The target is a universal stress protein from Bacilli, possibly a single domain of it. Its sequence is: MVETYKNIVVAVDFSEKAKIAFERGIHLAKLTGAQLHLVCVIDTHSFGSVEAYDLKYAKELKEKAIVQLEQYKNKAAQAGIENVQLVVEEGSPKVILTSLTEADLIIVGATGLNRAERFLLGSVSENVVRSSTCDVLVVR

The site spans β-strands, adjacent helices and loops, where aliphatic side chains lie among glutamates and exposed backbone groups. The binder is an antibody Fv with the starting sequence: VH: QVQLQESGPGLVKPSQTLSLTCSFSGFSSRSSKAIDGWIRQPSGKGLEWLAHIYQEENWGYNPSLKSRLTISKDTSKNQVSLKITSVTAADTAVYFCARIRVLFGSMDSWGQGTLVTVSS VL: DIQMTQSTSSLSASVGDRVTITCRASQSIYRYLNWYQQKPGKAVKLLIYWASTLDSGVPSRFSGSGSGTDYTLTISSLQQEDFATYFCQQYSFSGATFGQGTKLEIK

Predicted starting complex, target first:
């Protein structure tokens, strides 16, 4: 029996590339039977020096992210993928995405919400490629 | 297989700072990227999550205790530490460290626990 | 914050019985629900994660089910070694909370 992916992670920042990564995740989960995990990281390392404001704003972003991930989960269910786990964490995307030791595959968009250049990896995606201990799929 | 061992003071006086250390041993190619946490259990009561930490940079705290907790991790020593300030008798408990699988939110491996008593 | 309730604190049963332990969340937790076994003098053991998946090495007589707010742990044929306290635990987006525990006593 050929071992295939068991835990596929899609990094979701709700950008256009994240939508493509999500669709790729659905396809691969169908082919492999893997459990699909949608992981969104609220980047609190980018917040300024006003800690109280940053914490309140981070909570609001987290609640919004949960709503948006539920929409993605519903789309996955419509495509026949019922075992979709939603994960929202606060912190550094680079640290958290490379700490998912359970993942067999991490799917990331080549760029995120800030698309400076179409041929360059975003800093998070580059870090995941360089630092992950599992397979990484970069979608363009 | 990862083995976890808690180390603590046993007895702490009220208002002092409680310091705990969890040491990790055994084989793991991913120990520097592991996620670890602390849980406590007062005598005859349930389990209460206290904190977790990613690597050395990211952490989360139980909101009801956040102002009194500090978690830190030294990956070069394979140690995770927890400090609880201004302790009272309510902090008397068995303290456990655990290795965490974030994708499932599960505590896959636990230490045996160490009893800490807060008493005059 | 999400509170977990195990309405039964103590439950007595005989070897061979089918036992069901329940856990209710104060709001939907989307199957982010784990079950643990605690025996005196032993490390806490993960039994079930993601509501229904058995951890490696856990006997098949253990099973988990549920969704939304209501979850169950079932032991299909109770064995002597299953005398323990069982905790449910949710992981939500701000951390973890545990149920109060259900102590399973052998008659």
């Amino acid at each position: 029996m050929v071992e295939t992916y068991k835990n596929i992670v899609v990094a979701v920042d709700f950008s256009e590339k994240a939508k493509i990564a999500f669709e790729r995740g659905i396809h691969l989960a169908k082919l492999t039977g893997a459990q699909l995990h949608l992981v969104c990281v609220i980047d609190t390392h980018s917040f300024g020096s006003v800690e109280a404001y940053d914490l309140k704003y981070a909570k609001e972003l987290k609640e919004k992210a949960i709503v948006q991930l539920e929409q993605y989960k519903n789309k996955a269910a419509q495509a026949g993928i019922e075992n979709v786990q939603l994960v929202v964490e606060e912190g550094s995307p680079k640290v958290i995405l490379t700490s998912l030791t359970e993942a067999d595959l991490i799917i990331v968009g080549a760029t995120g919400l800030n698309r400076a250049e179409r041929f360059l990896l975003g800093s998070v995606s580059e870090n995941v490629v360089r630092s992950s201990t599992c397979d990484v799929l970069v979608v363009r | 297989q990862v083995q976890l061992q808690e180390s603590g003071p046993g007895l702490v006086k009220p208002s002092q700072t409680l310091s705990l250390t969890c040491s990790f041993s055994g084989f793991s190619s991913r120990s520097s990227k592991a996620i670890d946490g602390w849980i406590r259990q007062p005598s005859g009561k349930g389990l209460e999550w206290l904190a977790h930490i990613y690597q050395e940079e990211n952490w989360g705290y139980n909101p009801s205790l956040k102002s009194r907790l500090t978690i830190s991790k030294d990956t070069s020593k394979n140690q995770v530490s927890l400090k609880i300030t201004s302790v009272t008798a309510a902090d008397t408990a068995v303290y456990f460290c655990a290795r965490i699988r974030v994708l499932f939110g599960s505590m896959d491996s636990w230490g045996q626990g160490t009893l800490v008593t807060v008493s005059s | 914050d999400i509170q977990m309730t195990q309405s039964t604190s103590s439950l007595s049963a005989s070897v061979g019985d089918r036992v069901t332990i329940t856990c209710r969340a104060s709001q939907s937790i989307y199957r982010y629900l784990n079950w643990y076994q605690q025996k005196p003098g032993k490390a806490v053991k993960l039994l079930i994660y993601w509501a229904s998946t058995l951890d490696s090495g856990v006997p098949s007589r253990f099973s988990g089910s549920g969704s939304g707010t209501d979850y169950t742990l079932t032991i299909s044929s109770l064995q002597q070694e299953d005398f323990a306290t069982y905790f449910c635990q949710q992981y939500s987006f701000s951390g973890a909370t545990f149920g109060q525990g259900t102590k399973l006593e052998i008659k």

Residues are numbered sequentially along each chain, not by an antibody convention. The structures and binding outcomes described here are predictions, with no experimental measurements behind them. Each mutant is built on and compared with the template, the best design so far.

## Heavy-chain Leu103Met

Heavy-chain Leu103, in CDR-H3, sits among target Val9, His37, Leu100 and Glu102, and its backbone hydrogen-bonds to target Gln85. With Leu103Met, predicted affinity falls sharply, and the template stays. The mutant cannot be placed reliably, but the pocket plausibly suits branched leucine better than flexible methionine.

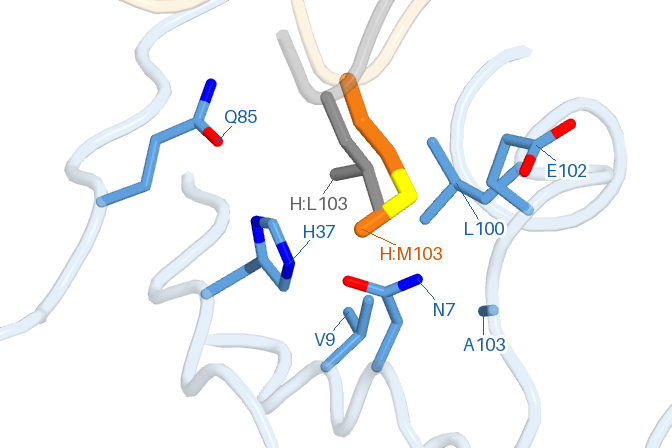
Heavy-chain Leu103Met, with the old side chain gray, the new one orange, and target residues including Val9, His37 and Leu100 blue. Dashes in these pictures mark polar contacts in a single prediction; the text goes by what most predictions agree on, which may be fewer bonds.

## Heavy-chain Arg30Ser and Asn58Leu

Heavy-chain Arg30 (CDR-H1) grazes target Thr101, Ala103, Thr133 and Cys134. Heavy-chain Asn58 (CDR-H2) hydrogen-bonds to the target Ser92 backbone and rests against Val95 and Ile96. When it comes to Arg30Ser with Asn58Leu, modelled binding gets much worse, and neither is kept. No dependable complex emerges, and this pair alone cannot show which mutation is responsible.

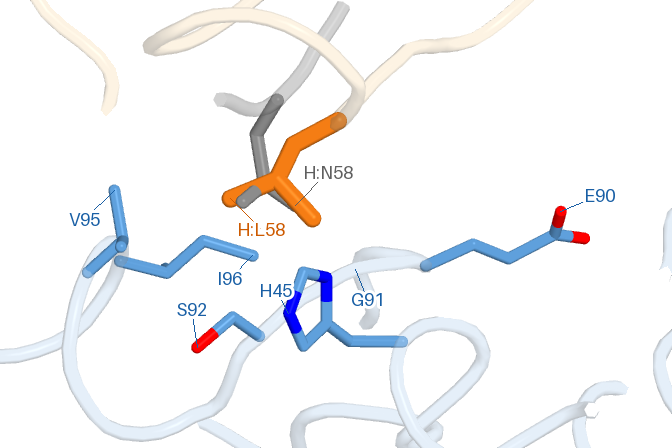
Heavy-chain Asn58Leu beside target Ser92, Val95 and Ile96.

## Heavy-chain Ile35Ser and Leu103His

Heavy-chain Ile35 (CDR-H1) lies against target Ser99, while heavy-chain Leu103 occupies the pocket at target Val9 and Leu100. Ile35Ser with Leu103His gives a far worse predicted binder and is discarded. The new contacts are unresolved. Both mutations replace aliphatic groups with polar ones, so either could cost hydrophobic packing.

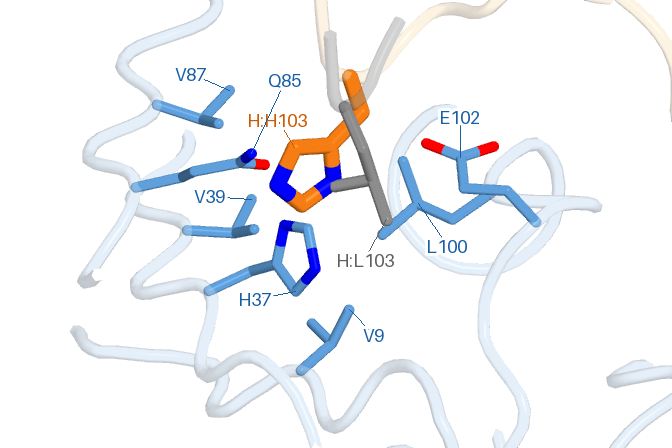
Heavy-chain Leu103His among target Val9, His37, Val87 and Leu100.

## Heavy-chain Tyr54Phe

Heavy-chain Tyr54 (CDR-H2) contacts target Glu89 and Ile96 and hydrogen-bonds to the glutamate. The Tyr54Phe mutant's engagement with the target is predicted to fade markedly, leaving the template unchanged. Its placement is uncertain, but because only the hydroxyl is removed, the bond to target Glu89 is probably important.

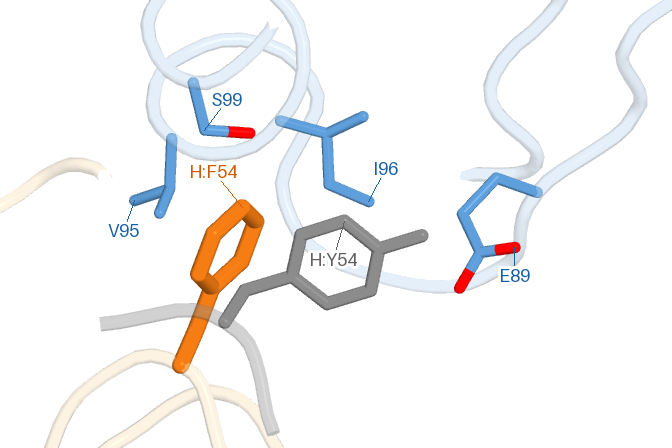
Heavy-chain Tyr54Phe with target Glu89, Val95, Ile96 and Ser99.

## Heavy-chain Asn58Leu

Asn58Leu alone replaces the heavy-chain amide that meets the target Ser92 backbone. If it is made, the template is expected to remain by far the better binder. No reliable binding mode results. Leucine's side chain cannot hydrogen-bond, which may explain the loss, and this mutation would suffice to account for the earlier result with Arg30Ser.

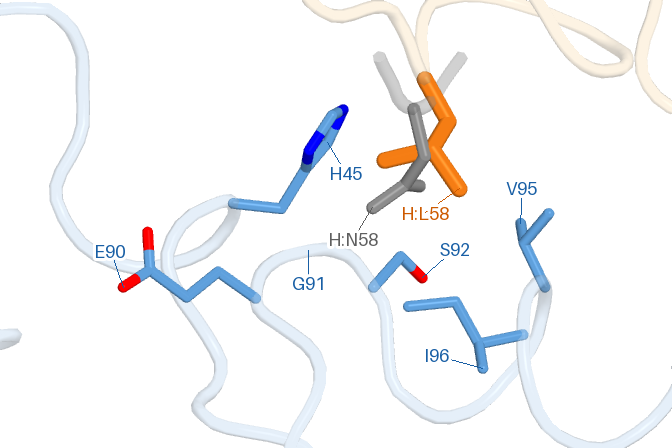
Heavy-chain Asn58Leu near target Gly91, Ser92 and Val95.

## Heavy-chain Arg30Ser

Heavy-chain Arg30, which brushes the target loops around Thr101 and Thr133, is now mutated alone. With Arg30Ser, predicted affinity stays about where it was, and the template is retained. The serine has no persistent partner, while light-chain Phe93 trades packing against target Lys62 for Leu86. The arginine appears dispensable in this template.

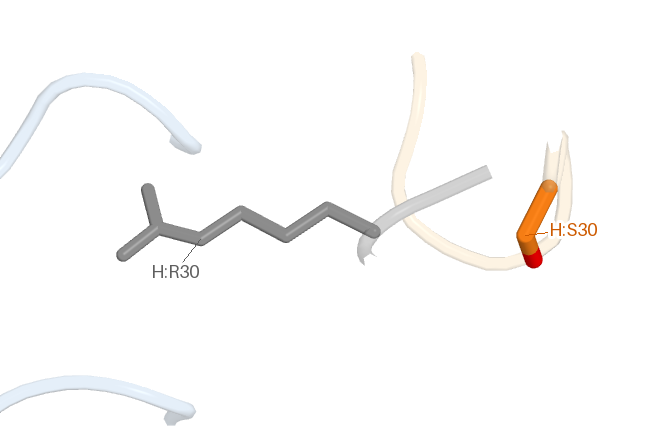
Heavy-chain Arg30Ser, with the old binder superimposed on the new pose and no target residue near enough to draw.

## Heavy-chain Asn58Asp

Asn58Asp puts a similarly sized carboxylate in place of the heavy-chain amide beside target Ser92, Val95 and Ile96. Here, computed binding gets much worse, and the mutation is dropped. The complex is too uncertain to inspect. Aspartate's side chain cannot donate a hydrogen bond, and its short reach may hold the charge unfavorably close to the target backbone.

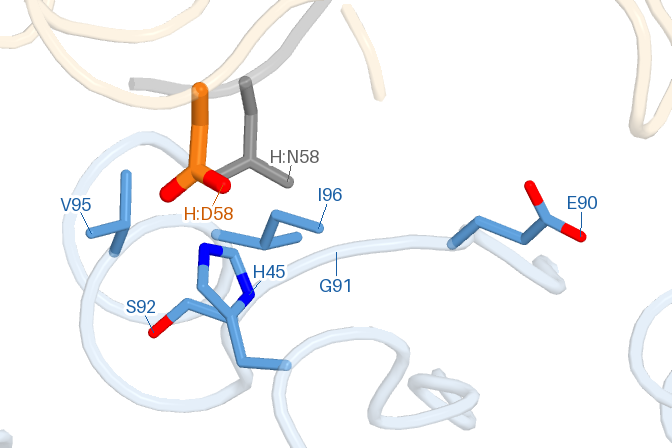
Heavy-chain Asn58Asp alongside target Glu90, Gly91 and Ser92.

## Heavy-chain Lys33Thr and Asn58Gln

Heavy-chain Lys33 (CDR-H1) and Asn58 hydrogen-bond to the target backbone at Ser131 and Ser92, respectively. Lys33Thr with Asn58Gln yields a much poorer predicted binder and is set aside. No trustworthy structure is obtained. The shorter threonine or the longer glutamine could each break a bond, but their effects cannot be separated.

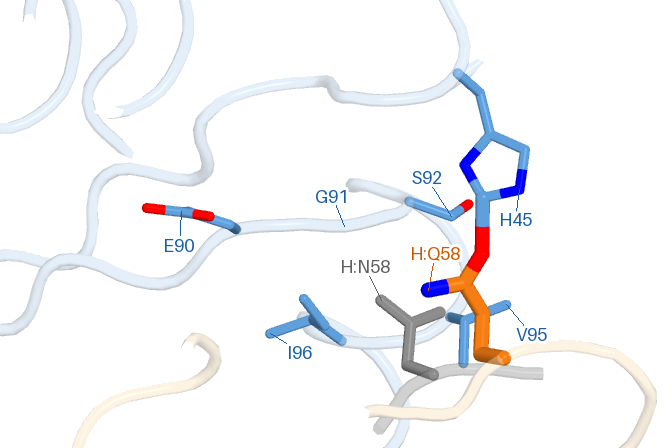
Heavy-chain Asn58Gln with target His45, Ser92 and Val95.

## Heavy-chain Arg30Leu and His52Phe

Both heavy-chain residues make only glancing contacts, Arg30 around target Thr101 and Thr133, and His52 (CDR-H2) with target Glu89. Engagement by the Arg30Leu and His52Phe double mutant is expected to weaken greatly, so the template stands. The mutant has no well-defined placement, and such light original contacts do not explain so large a loss.

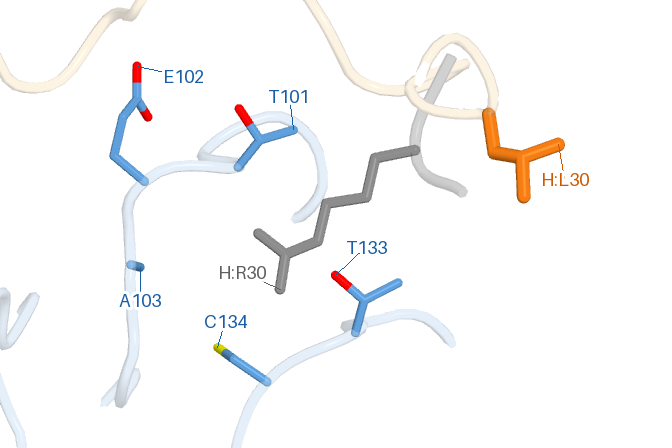
Heavy-chain Arg30Leu, overlaid on the earlier design's pose, near target Thr101, Ala103 and Thr133.

## Heavy-chain Lys33Ala and Leu103Phe

Lys33Ala removes the amine bonded to the target Ser131 backbone, and Leu103Phe enlarges the residue between target Val9, His37 and Leu100. If both are made, the template is predicted to bind far better than the mutant, and it is kept. The new contacts cannot be assigned. The ring may crowd the pocket, although the missing lysine could also contribute.

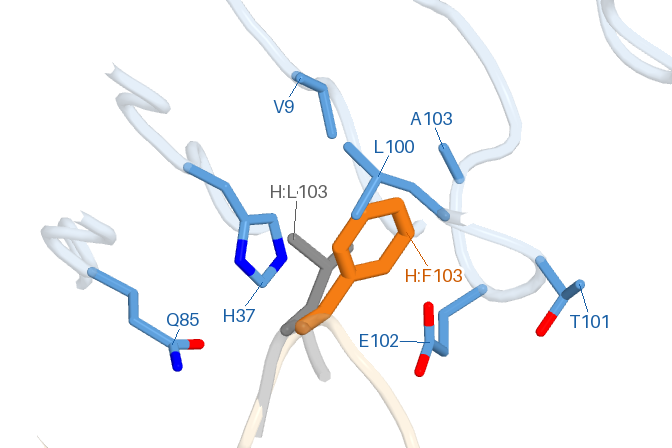
Heavy-chain Leu103Phe, overlaid on the earlier design's pose, among target Val9, His37 and Leu100.

## Heavy-chain Asn58Asp and Arg101Phe

Heavy-chain Asn58 bonds to target Ser92, and heavy-chain Arg101 (CDR-H3) lies against target Glu102. With Asn58Asp and Arg101Phe, predicted affinity drops steeply, and neither is carried forward. The binding mode is undetermined. Asn58Asp causes a large loss by itself, so little can be inferred about Arg101Phe beyond its failure to compensate.

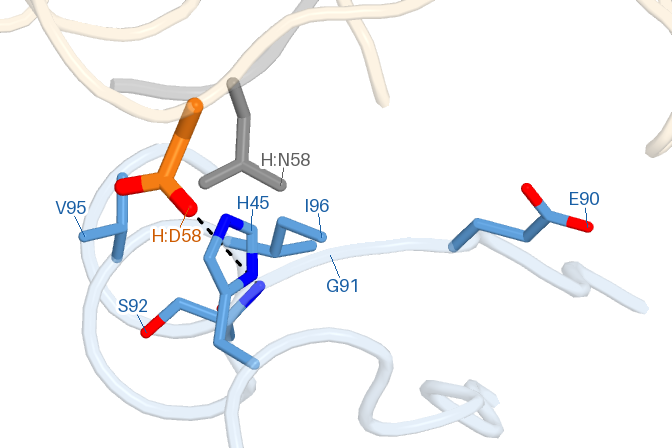
Heavy-chain Asn58Asp next to target Ser92, Val95 and Ile96.

## Light-chain Ser92Phe

Light-chain Ser92, in CDR-L3, makes no lasting contact with the target. For Ser92Phe, modelled binding gets better, and the mutant becomes the template. The new ring rests on target Ile66, a helix residue. It probably buries nonpolar surface that serine is too small to reach.

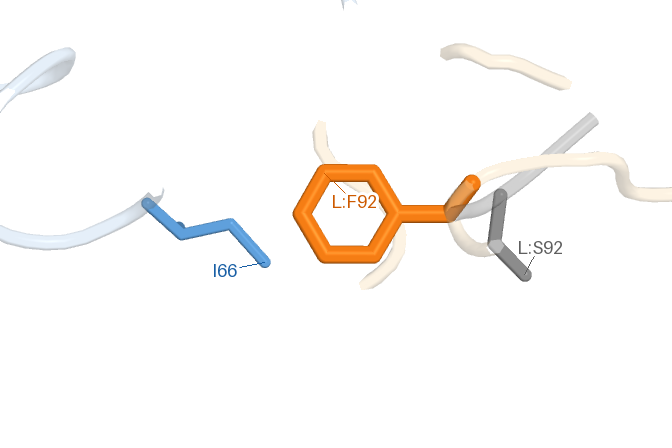
Light-chain Ser92Phe with target Ile66.

## Heavy-chain Gly60His

Heavy-chain Gly60, in CDR-H2, has no stable target partner. Gly60His brings essentially no change in predicted binding and is not adopted. The histidine contacts target Glu90 and hydrogen-bonds to its backbone. However, heavy-chain Lys33 loses its bond to target Ser131, and heavy-chain Tyr54 loses a contact that it makes with target Ser99 in this template. The gains and losses may cancel.

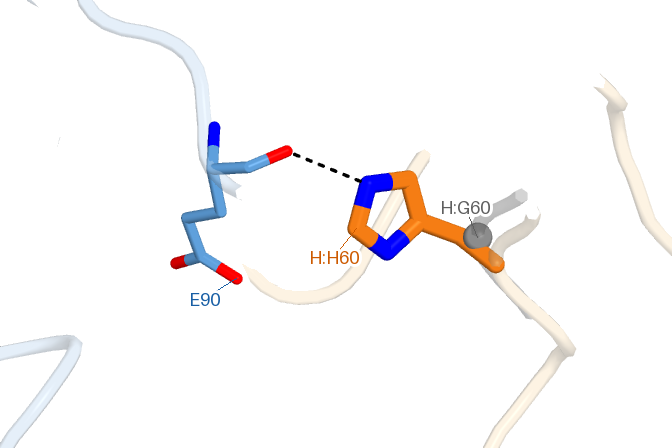
Heavy-chain Gly60His with target Glu90.

## Heavy-chain Asn58Glu

Heavy-chain Asn58 still bonds to the target Ser92 backbone and touches Val95 and Ile96. The Asn58Glu mutant's engagement is predicted to remain roughly steady, so the template keeps asparagine. Glutamate holds on to target Ser92 and Val95, contacts Gly91 and hydrogen-bonds to His45. The same heavy-chain Lys33 and Tyr54 contacts are lost as with Gly60His. Reaching target His45 may let glutamate fit where aspartate does not, although aspartate was tested without light-chain Phe92.

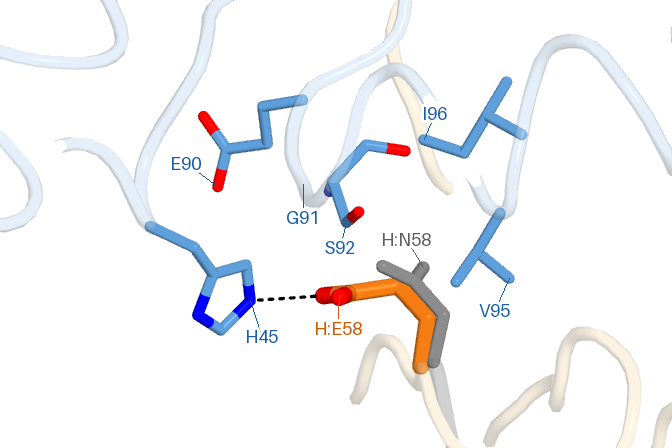
Heavy-chain Asn58Glu among target His45, Gly91, Ser92 and Val95.

## Heavy-chain Asn58Glu and light-chain Tyr32Phe

Heavy-chain Asn58Glu, at the contact with target Ser92, is combined with light-chain Tyr32Phe in CDR-L1. The tyrosine touches target Leu86 and hydrogen-bonds to its backbone. If both are made, the template is predicted to be outperformed, and both are carried forward.

Heavy-chain Glu58 bonds to target His45 and contacts Val95, while light-chain Phe32 now lies against target Ile66. Light-chain Gln27 gains a hydrogen bond to target Lys59, light-chain Tyr30 meets target Glu63, and heavy-chain Arg30 settles against target Thr133. Light-chain Tyr91 loses its bond to target Glu89, and light-chain Phe93 leaves target Ile66. Because Asn58Glu alone is neutral, the gain points to Tyr32Phe, at least alongside that glutamate. Removing the hydroxyl may free the ring to cover the target helix.

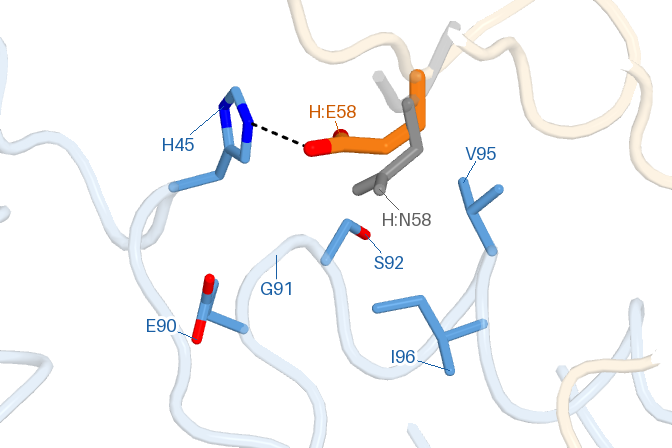
Heavy-chain Asn58Glu beside target His45, Ser92 and Val95.

## The resulting design and the target's preferences

The best design overall carries light-chain Tyr32Phe and Ser92Phe with heavy-chain Asn58Glu. It is predicted to bind far better than the starting Fv, and its interface is modelled with moderate confidence. Its sequence is: VH: QVQLQESGPGLVKPSQTLSLTCSFSGFSSRSSKAIDGWIRQPSGKGLEWLAHIYQEEEWGYNPSLKSRLTISKDTSKNQVSLKITSVTAADTAVYFCARIRVLFGSMDSWGQGTLVTVSS VL: DIQMTQSTSSLSASVGDRVTITCRASQSIYRFLNWYQQKPGKAVKLLIYWASTLDSGVPSRFSGSGSGTDYTLTISSLQQEDFATYFCQQYFFSGATFGQGTKLEIK

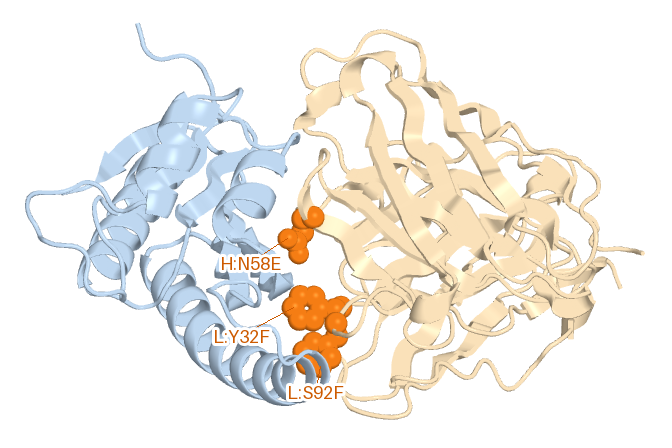
The whole final complex, with the target pale blue, the binder pale orange, and side chains that differ from the start as orange spheres.

The predictions favor leucine at heavy-chain 103, in the pocket lined by target Val9, His37 and Leu100, and tyrosine at heavy-chain 54, with its hydroxyl bonded to target Glu89. At heavy-chain 58 they favor a polar side chain of suitable reach: asparagine for the target Ser92 backbone or, with light-chain Phe92 present, glutamate for target His45. The predicted gains come with phenylalanines at light-chain 32 and 92, both against target Ile66.

The predictions disfavor methionine at heavy-chain 103, phenylalanine at heavy-chain 54, and leucine or aspartate at heavy-chain 58. Histidine or phenylalanine at heavy-chain 103, glutamine at 58, and replacements of heavy-chain Lys33, Ile35, His52 and Arg101 occur only in unfavorable pairs, so their individual costs are unknown. Serine at heavy-chain 30 and histidine at heavy-chain 60 are tolerated but offer no predicted benefit.